# Mutating a nanobody against a Flavobacteriia YdhG-like protein

The starting design was a 117-residue nanobody, modelled against two loop segments and a neighbouring helix of a YdhG-like domain-containing protein from Flavobacteriia.

Target sequence: MANPKARNTVEYISFSPKWESHFNAIHKVLQNTELEETIKWGAPCYTFKGKNLIGMVGFKNHCAVWFHKGALLKDDNDILINAQPGKTQMLRQIRYTENETVDTQLLENYISETIENEKG

Starting nanobody: QVQLVESGGGLVQAGGSLRLSCAASGIIFSEFNMAWYRQDPGKQRALVARIYRAGRIYYDDSVKGRFTISRDNAKNTVHLQMNSLKPEDTAVYYCNALSREYDLNYWGQGTQVTVSS

Here is the predicted structure of the unmutated complex.
Amino acid sequence: MANPKARNTVEYISFSPKWESHFNAIHKVLQNTELEETIKWGAPCYTFKGKNLIGMVGFKNHCAVWFHKGALLKDDNDILINAQPGKTQMLRQIRYTENETVDTQLLENYISETIENEKG
Amino acid sequence: QVQLVESGGGLVQAGGSLRLSCAASGIIFSEFNMAWYRQDPGKQRALVARIYRAGRIYYDDSVKGRFTISRDNAKNTVHLQMNSLKPEDTAVYYCNALSREYDLNYWGQGTQVTVSS
């Protein structure tokens, strides 16, 4: 049987029980923003005025919050990863392992910064 | 020639305290996020606490209020003050130095902490 693709964030989280608590915390922070929620590339994507800005996705050994313009973030604490060096100039991620709790205040700060960068 | 040397482990009764220290050499210490991990028998290493280079601190929920991480950039040391110890805190504790900017990840040899009931 083919693995069904999620149609929305709640359904996506239900398909990823390993990351449920992480995704719920991340989604809750994003729900308190002006970003529009959708599904792109099989995972939650949050847009600002139609532009992809933030995504979240689960993998075998970690989950991640993707910042489509992550290179513009100050990142004083050096937490952003460039998972695709040489392929994109802007894409960055914060990773969480199974034994980490999402630092929601830190995440909130990064999300607020990237939204502010988009406001002109 | 990067070295992370842990000290301060040992045997302690439940409710007691230990202070772990990690001395770093061969790195620009202020550029690294420093962490303590622990490894229970038969399990993977788990993050206990991290202190980021800009000063932000993370604690695993199981140790919040009992453990305190700190760093001294002048002495190239990171510490873990472990109070109100429980038998489930028994593990090998590892010092970790991480730089995402330079793609560097270093580990110490570990120090045993044993908490008797």

Numbering runs sequentially along each chain, without an antibody scheme. All structures and binding effects here are model predictions, and experiments might disagree.

The nanobody's three CDRs gathered around the target loop from Asp76 to Ile81. CDR2 also reached the target's Glu100, Thr101, Asp103 and helical Leu106, while framework Leu47 rested against Glu100. Each mutant was compared with the best design up to that point, called the parent.

## 1. R100V + E101K

In CDR3, Arg100 lay against the target's Asp78, Ile79 and Ile81. Both it and the nanobody's Glu101 hydrogen-bonded to Asp78 through their backbones, with the glutamate close to that like charge.

R100V + E101K left the nanobody a stronger predicted binder, and this mutant became the parent. Val100 kept the same contacts, and Lys101 kept the backbone bond without the acid-to-acid pairing. Relieving that repulsion probably helped, and valine suits isoleucine neighbours, but neither mutation was tested alone.

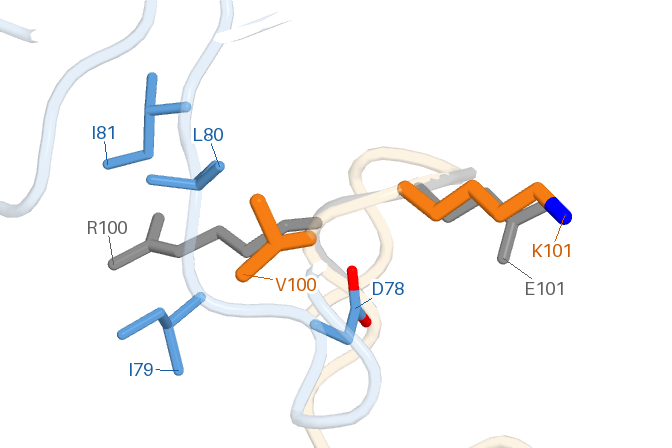
R100V + E101K beside target Asp78, Ile79, Leu80 and Ile81, with old side chains gray, new ones orange and target residues blue. The close-ups each come from a single predicted structure, whose polar contacts are dashed; the discussion ignores those that don't recur across predictions.

## 2. A54N + R56I

In CDR2, Ala54 touched the target's Asp76. Arg56 formed a salt bridge with target Asp103 and leaned on Gln105 and Leu106.

This pair seemed to hurt predicted binding badly, so the parent stayed. Asn54 hydrogen-bonded to the target's Asn77, but Ile56 only grazed that residue and lost the arginine's partners. Leaving Asp103 without a polar partner here is a plausible cause, although Asn54 may share the blame.

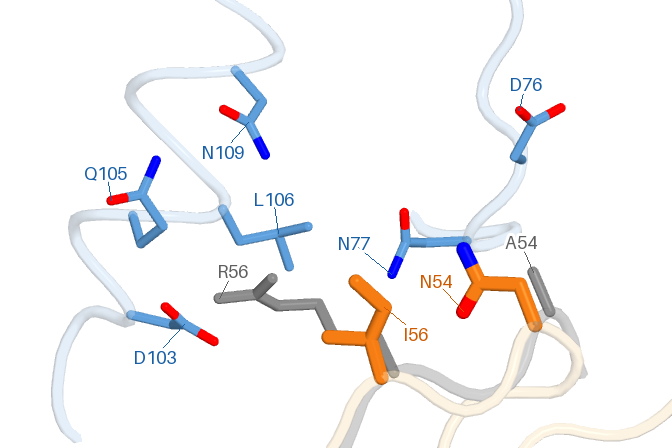
A54N + R56I with target Asp76, Asn77, Asp103, Gln105, Leu106 and Asn109.

## 3. Y58K

Tyr58 of CDR2 hydrogen-bonded to the target's Thr101, including its backbone, and rested against target Asp103.

With Y58K introduced, the predicted verdict was impairment, and the mutant was dropped. Lys58 kept the backbone bond and gained a salt bridge with target Glu100, but gave up the other Thr101 bond and the Asp103 contact. A flexible, charged chain apparently could not replace a polar ring, even on this acidic surface.

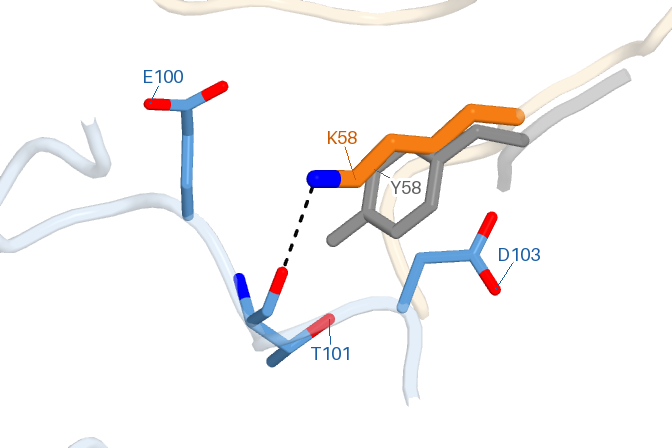
Y58K with target Glu100, Thr101 and Asp103.

## 4. V100Y

The nanobody's Val100 sat against target Asp78, Ile79 and Ile81, with its backbone bonded to Asp78.

Predicted affinity for V100Y was compromised, so valine stayed. Tyr100 had the same partners and the same backbone bond, so the contacts do not explain the drop. The large ring may simply have fitted less comfortably.

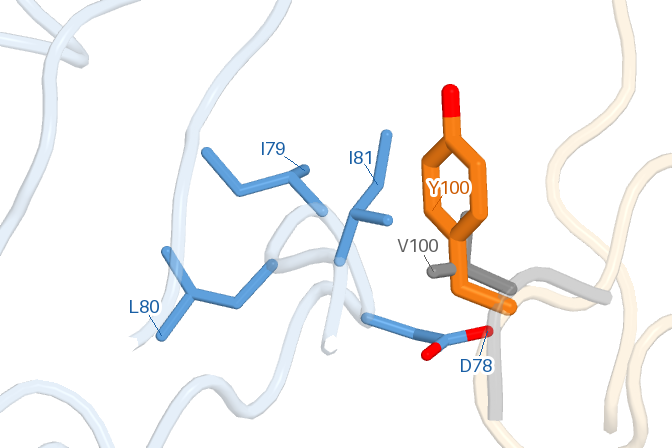
V100Y with target Asp78, Ile79, Leu80 and Ile81.

## 5. N33H + R50M

Asn33 in CDR1 hydrogen-bonded to the backbone of target Asn77 and Asp78. In this parent, Arg50 of CDR2 made a salt bridge with target Glu100.

Following N33H + R50M, predicted binding was sharply reduced, and the pair was discarded. The mutant could not be placed reliably on the target. Methionine cannot form a salt bridge, and histidine may not reproduce an amide's bonding geometry, so either change could have been responsible.

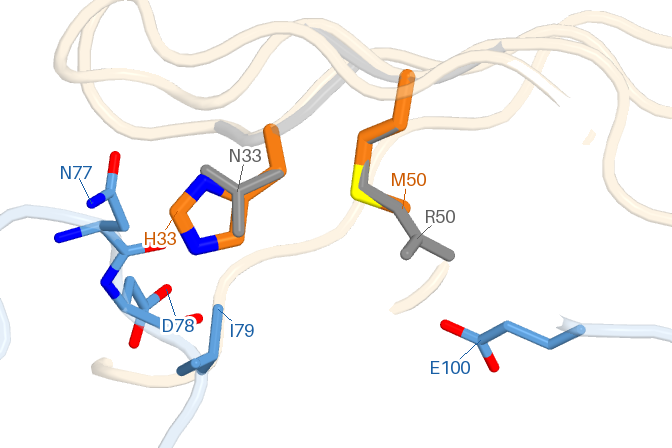
N33H + R50M laid onto the parent's pose, with target Asn77, Asp78, Ile79 and Glu100.

## 6. R56H

The nanobody's Arg56 still paired with target Asp103 and lay along Gln105 and Leu106.

R56H made the nanobody a stronger predicted binder and was carried forward. His56 hydrogen-bonded to Asp103 and nestled against it and Leu106. Elsewhere, framework Gln44 gained a hydrogen bond to target Asn99, while Arg53 and the Ala54 backbone engaged target Asn77. The salt bridge was evidently dispensable, perhaps because a shorter polar side chain let CDR2 settle more snugly.

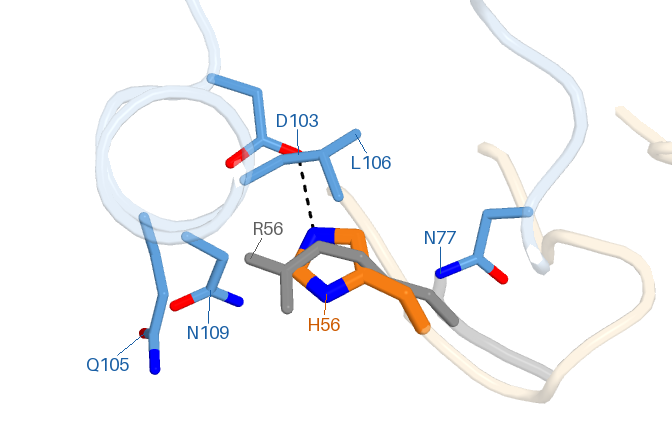
R56H with target Asn77, Asp103, Gln105, Leu106 and Asn109.

## 7. H56P

His56 now linked CDR2 to the target's Asp103 and Leu106.

H56P appeared to hurt predicted binding, and histidine was retained. Pro56 touched only target Asn77, and the recent gains at the nanobody's Gln44, Arg53 and Ala54 disappeared. Proline cannot donate a hydrogen bond to Asp103, and its restricted backbone may also have altered the loop.

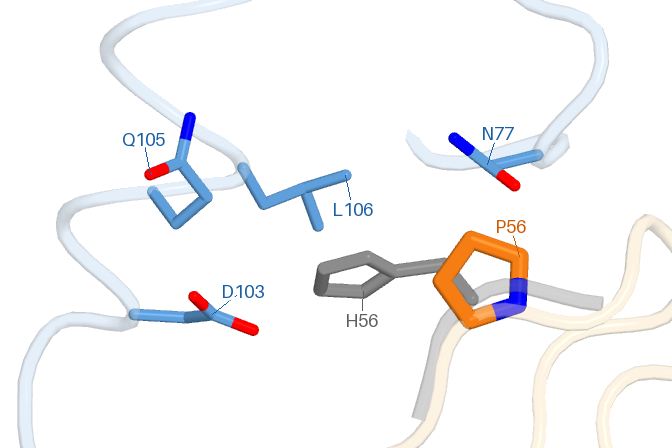
H56P with target Asn77, Asp103, Gln105 and Leu106.

## 8. Y52R

Tyr52 in CDR2 lay among the target's Asn77, Ile79 and Leu106.

Once Y52R was introduced, the predicted verdict was severe impairment, and the parent stood. No dependable binding arrangement emerged. One reading is that a long, charged side chain was hard to accommodate beside Ile79 and Leu106, despite the acidic residues nearby.

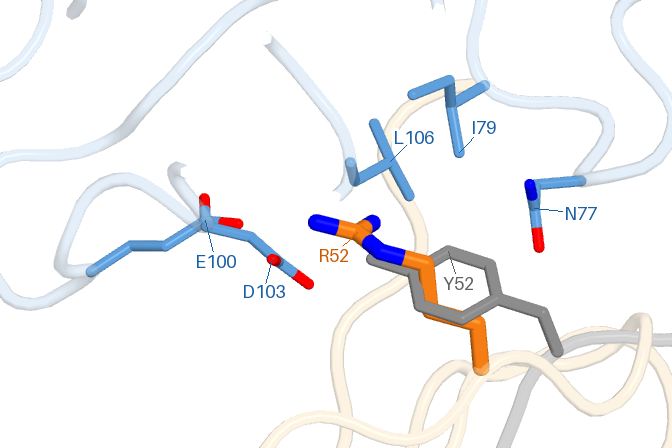
Y52R with target Asn77, Ile79, Glu100, Asp103 and Leu106.

## 9. Y58H + D103N

The nanobody's Tyr58 hydrogen-bonded to target Thr101 and touched target Asp103. The nanobody's own Asp103, in CDR3, had no persistent contact with the target.

Predicted affinity for Y58H + D103N was improved, making this the new parent. His58 kept the tyrosine's contacts and also bonded to the Thr101 backbone, while framework Leu47 gained a backbone-to-backbone hydrogen bond with target Asn99. The new Asn103 remained uninvolved. The smaller ring may have fitted better, and removing a negative charge may have helped near an acidic target, but the effects cannot be separated.

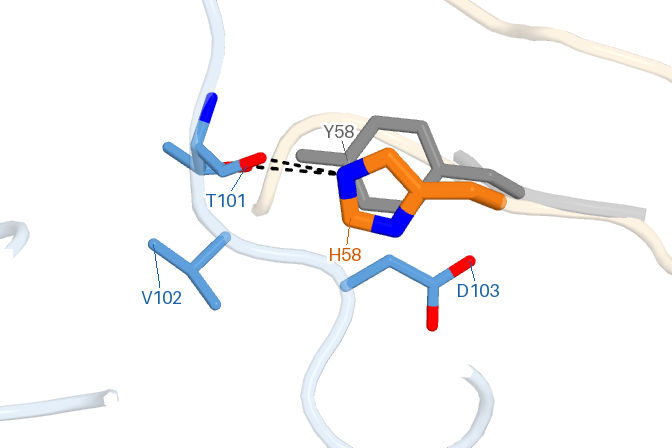
Y58H with target Thr101, Val102 and Asp103.

## 10. E31Y + N33Q

In CDR1, Glu31 only brushed target Asp78, whereas Asn33 bonded to the backbone of both Asn77 and Asp78.

After E31Y + N33Q, predicted binding was greatly reduced, and neither mutation was kept. Tyr31 remained marginal. Gln33 held the Asp78 backbone but lost Asn77, and the nanobody's Arg53 lost its bond to the backbone of target Asp76. Glutamine's extra methylene probably misplaced the amide, though an effect of Tyr31 cannot be excluded.

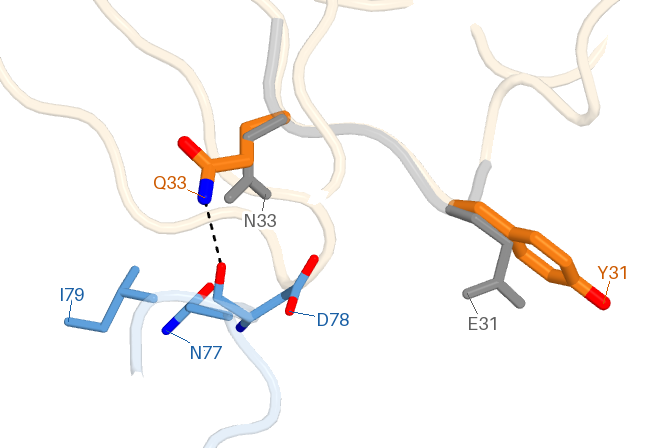
E31Y + N33Q with target Asn77, Asp78 and Ile79.

## 11. Y52I + S99N

The nanobody's Tyr52 contacted target Asn77, Ile79 and Leu106, and Ser99 in CDR3 made only glancing contact with target Asp78.

Y52I + S99N left a much weaker predicted binder and was set aside. The model found no convincing placement for it. Isoleucine lacks both the tyrosine's reach and a polar group, while asparagine may have disturbed CDR3, so the cause remained open.

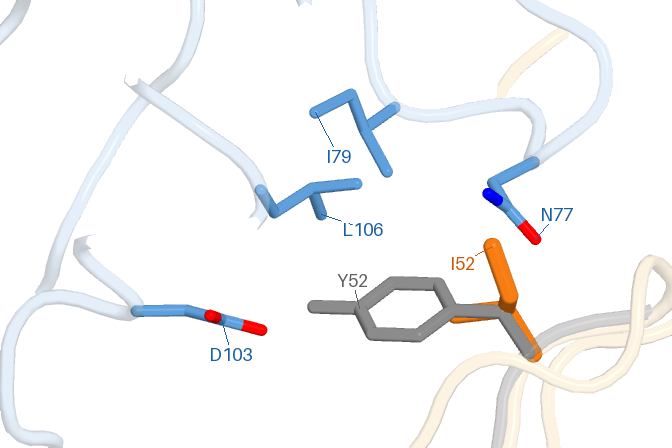
Y52I laid onto the parent's pose, with target Asn77, Ile79, Asp103 and Leu106.

## 12. Y52T

The nanobody's Tyr52 was again the site, still touching target Asn77, Ile79 and Leu106.

Y52T seemed to help predicted binding, and the mutant became the parent. Thr52 stayed against Asn77 and hydrogen-bonded to it, giving up Ile79 and Leu106. Arg53 also lost contact with Asn77, Ala54 lost its backbone bond to it, and His56 lay less closely against target Asp103. A small, well-placed hydroxyl apparently outweighed those losses. The similarly branched isoleucine lacks that group, although S99N clouds the comparison.

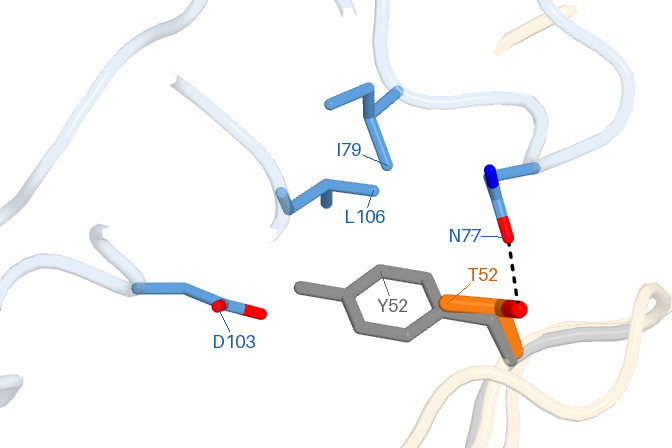
Y52T with target Asn77, Ile79, Asp103 and Leu106.

## 13. A54N + H58Y

The nanobody's Ala54 rested against target Asp76 and Asn77, while His58 bonded to target Thr101 and touched target Asp103.

With A54N + H58Y, the predicted verdict was heavy impairment, so the parent was kept. The nanobody moved, leaving Asn54 without a lasting contact and Tyr58 among target Asn77, Asp103, Gln105 and Leu106. Arg53 gained a salt bridge with target Asp78 and Val100 reached Leu80, but Asn33 lost target Asn77, and Gln44 and Leu47 lost target Asn99.

Earlier parents had tolerated Tyr58, and both mutants containing A54N did badly. That casts suspicion on Asn54 without isolating it.

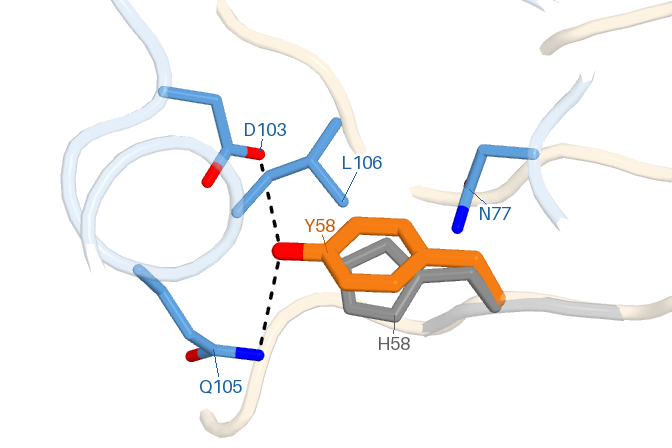
A54N + H58Y at position 58, with the parent laid onto the new pose beside target Asn77, Asp103, Gln105 and Leu106.

## 14. S99G

The nanobody's Ser99 sat at the fringe of the interface, just reaching target Asp78.

Predicted affinity for S99G was severely compromised, and serine stayed. Gly99 made no regular contact, and the nanobody adopted a different position. Asn33 engaged target Asp78 more but lost the Asn77 backbone. The framework bonds to target Asn99 gave way to one between Gln44 and the backbone of target Glu98. Serine may have mattered mainly for the shape of CDR3, which glycine could loosen.

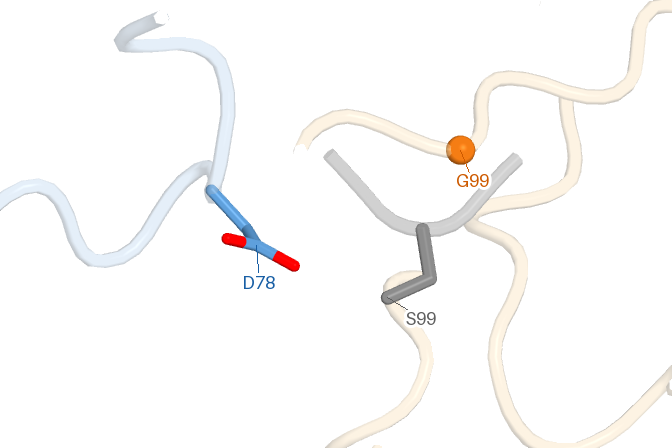
S99G with target Asp78.

## 15. N33K

The nanobody's Asn33 still held the backbone of target Asn77 and Asp78.

Following N33K, predicted binding fell steeply, and the mutant was rejected. It had no trustworthy docked structure. Together with the histidine and glutamine mutants, this single change suggested that the site needs a short amide matched to the target backbone, which a positive charge cannot replace.

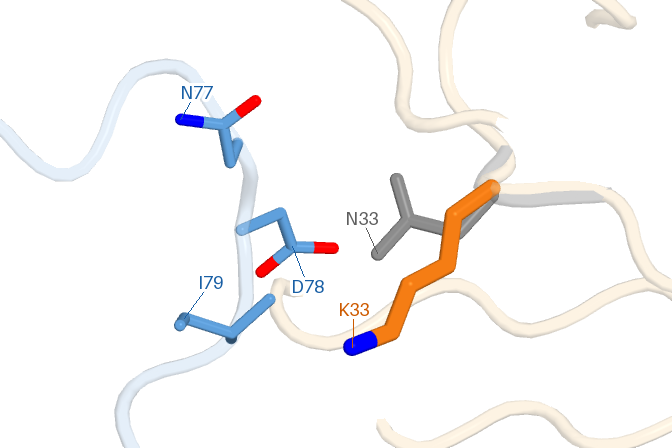
N33K laid onto the parent's pose, with target Asn77, Asp78 and Ile79.

## 16. V100P

The nanobody's Val100 combined a backbone bond to target Asp78 with side-chain contact along Asp78, Ile79 and Ile81.

V100P left a far weaker predicted binder, and the parent remained. Pro100 touched Asp78 and Ile79 but lost Ile81 and the hydrogen bond. The nanobody shifted, with Asn33, Gln44 and Leu47 changing contacts as they had with S99G. Proline has no backbone NH, which probably explains losing a bond that arginine, valine and tyrosine all made.

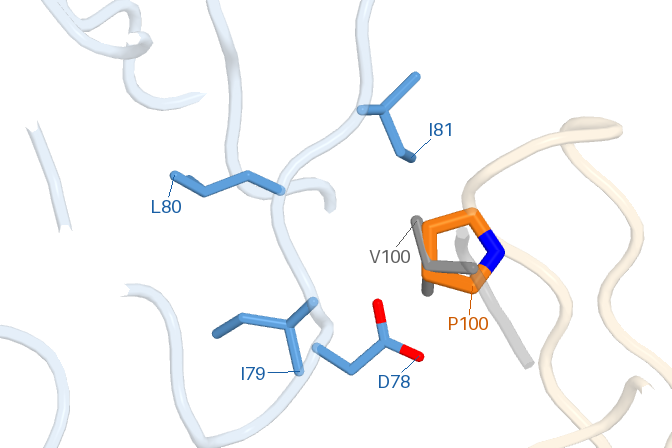
V100P with target Asp78, Ile79, Leu80 and Ile81.

## The resulting design and what the target wants

The best design was mutant 12, carrying Y52T + R56H + Y58H + R100V + E101K + D103N. Its modelled interface was confident, and its predicted binding was far better than that of the start.

Final nanobody: QVQLVESGGGLVQAGGSLRLSCAASGIIFSEFNMAWYRQDPGKQRALVARITRAGHIHYDDSVKGRFTISRDNAKNTVHLQMNSLKPEDTAVYYCNALSVKYNLNYWGQGTQVTVSS

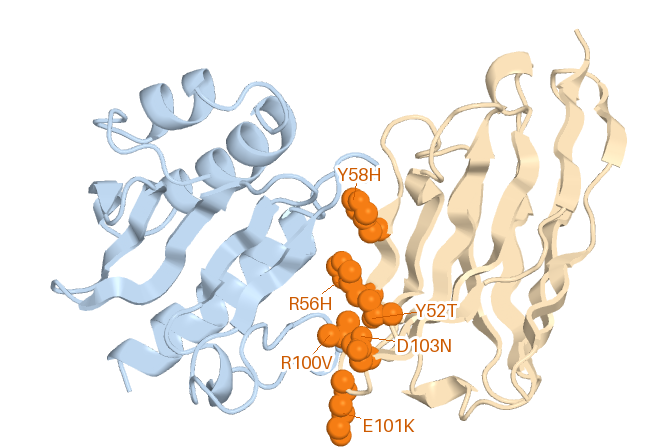
The whole final complex, with the target pale blue, the nanobody pale orange and side chains that differ from the start as orange spheres.

Along the target's Asp76 to Ile81 loop, the predictions favored short, precisely placed side chains: Asn33 for the backbone, Thr52 for Asn77, and Val100 beside Ile79 and Ile81. Nanobody positions 100 and 101 bonded to Asp78 through their backbones, with lysine at 101 avoiding a like-charge pairing. Ala54 and Ser99 were best left alone among the options tried, and Arg53 was never varied.

On the other segment, the predictions favored compact polar rings, with His56 facing target Asp103 and His58 facing target Thr101. The nanobody's Arg50 paired with target Glu100, and framework Gln44 and Leu47 held target Asn99.

The models argued against longer residues at nanobody position 33, tyrosine at 100, proline at 56 or 100, glycine at 99 and, less certainly, asparagine at 54. Although this target surface was acidic, adding positive charge at 33, 52 or 58 lowered predicted binding, so hydrogen-bond geometry and fit appeared to matter more than charge alone.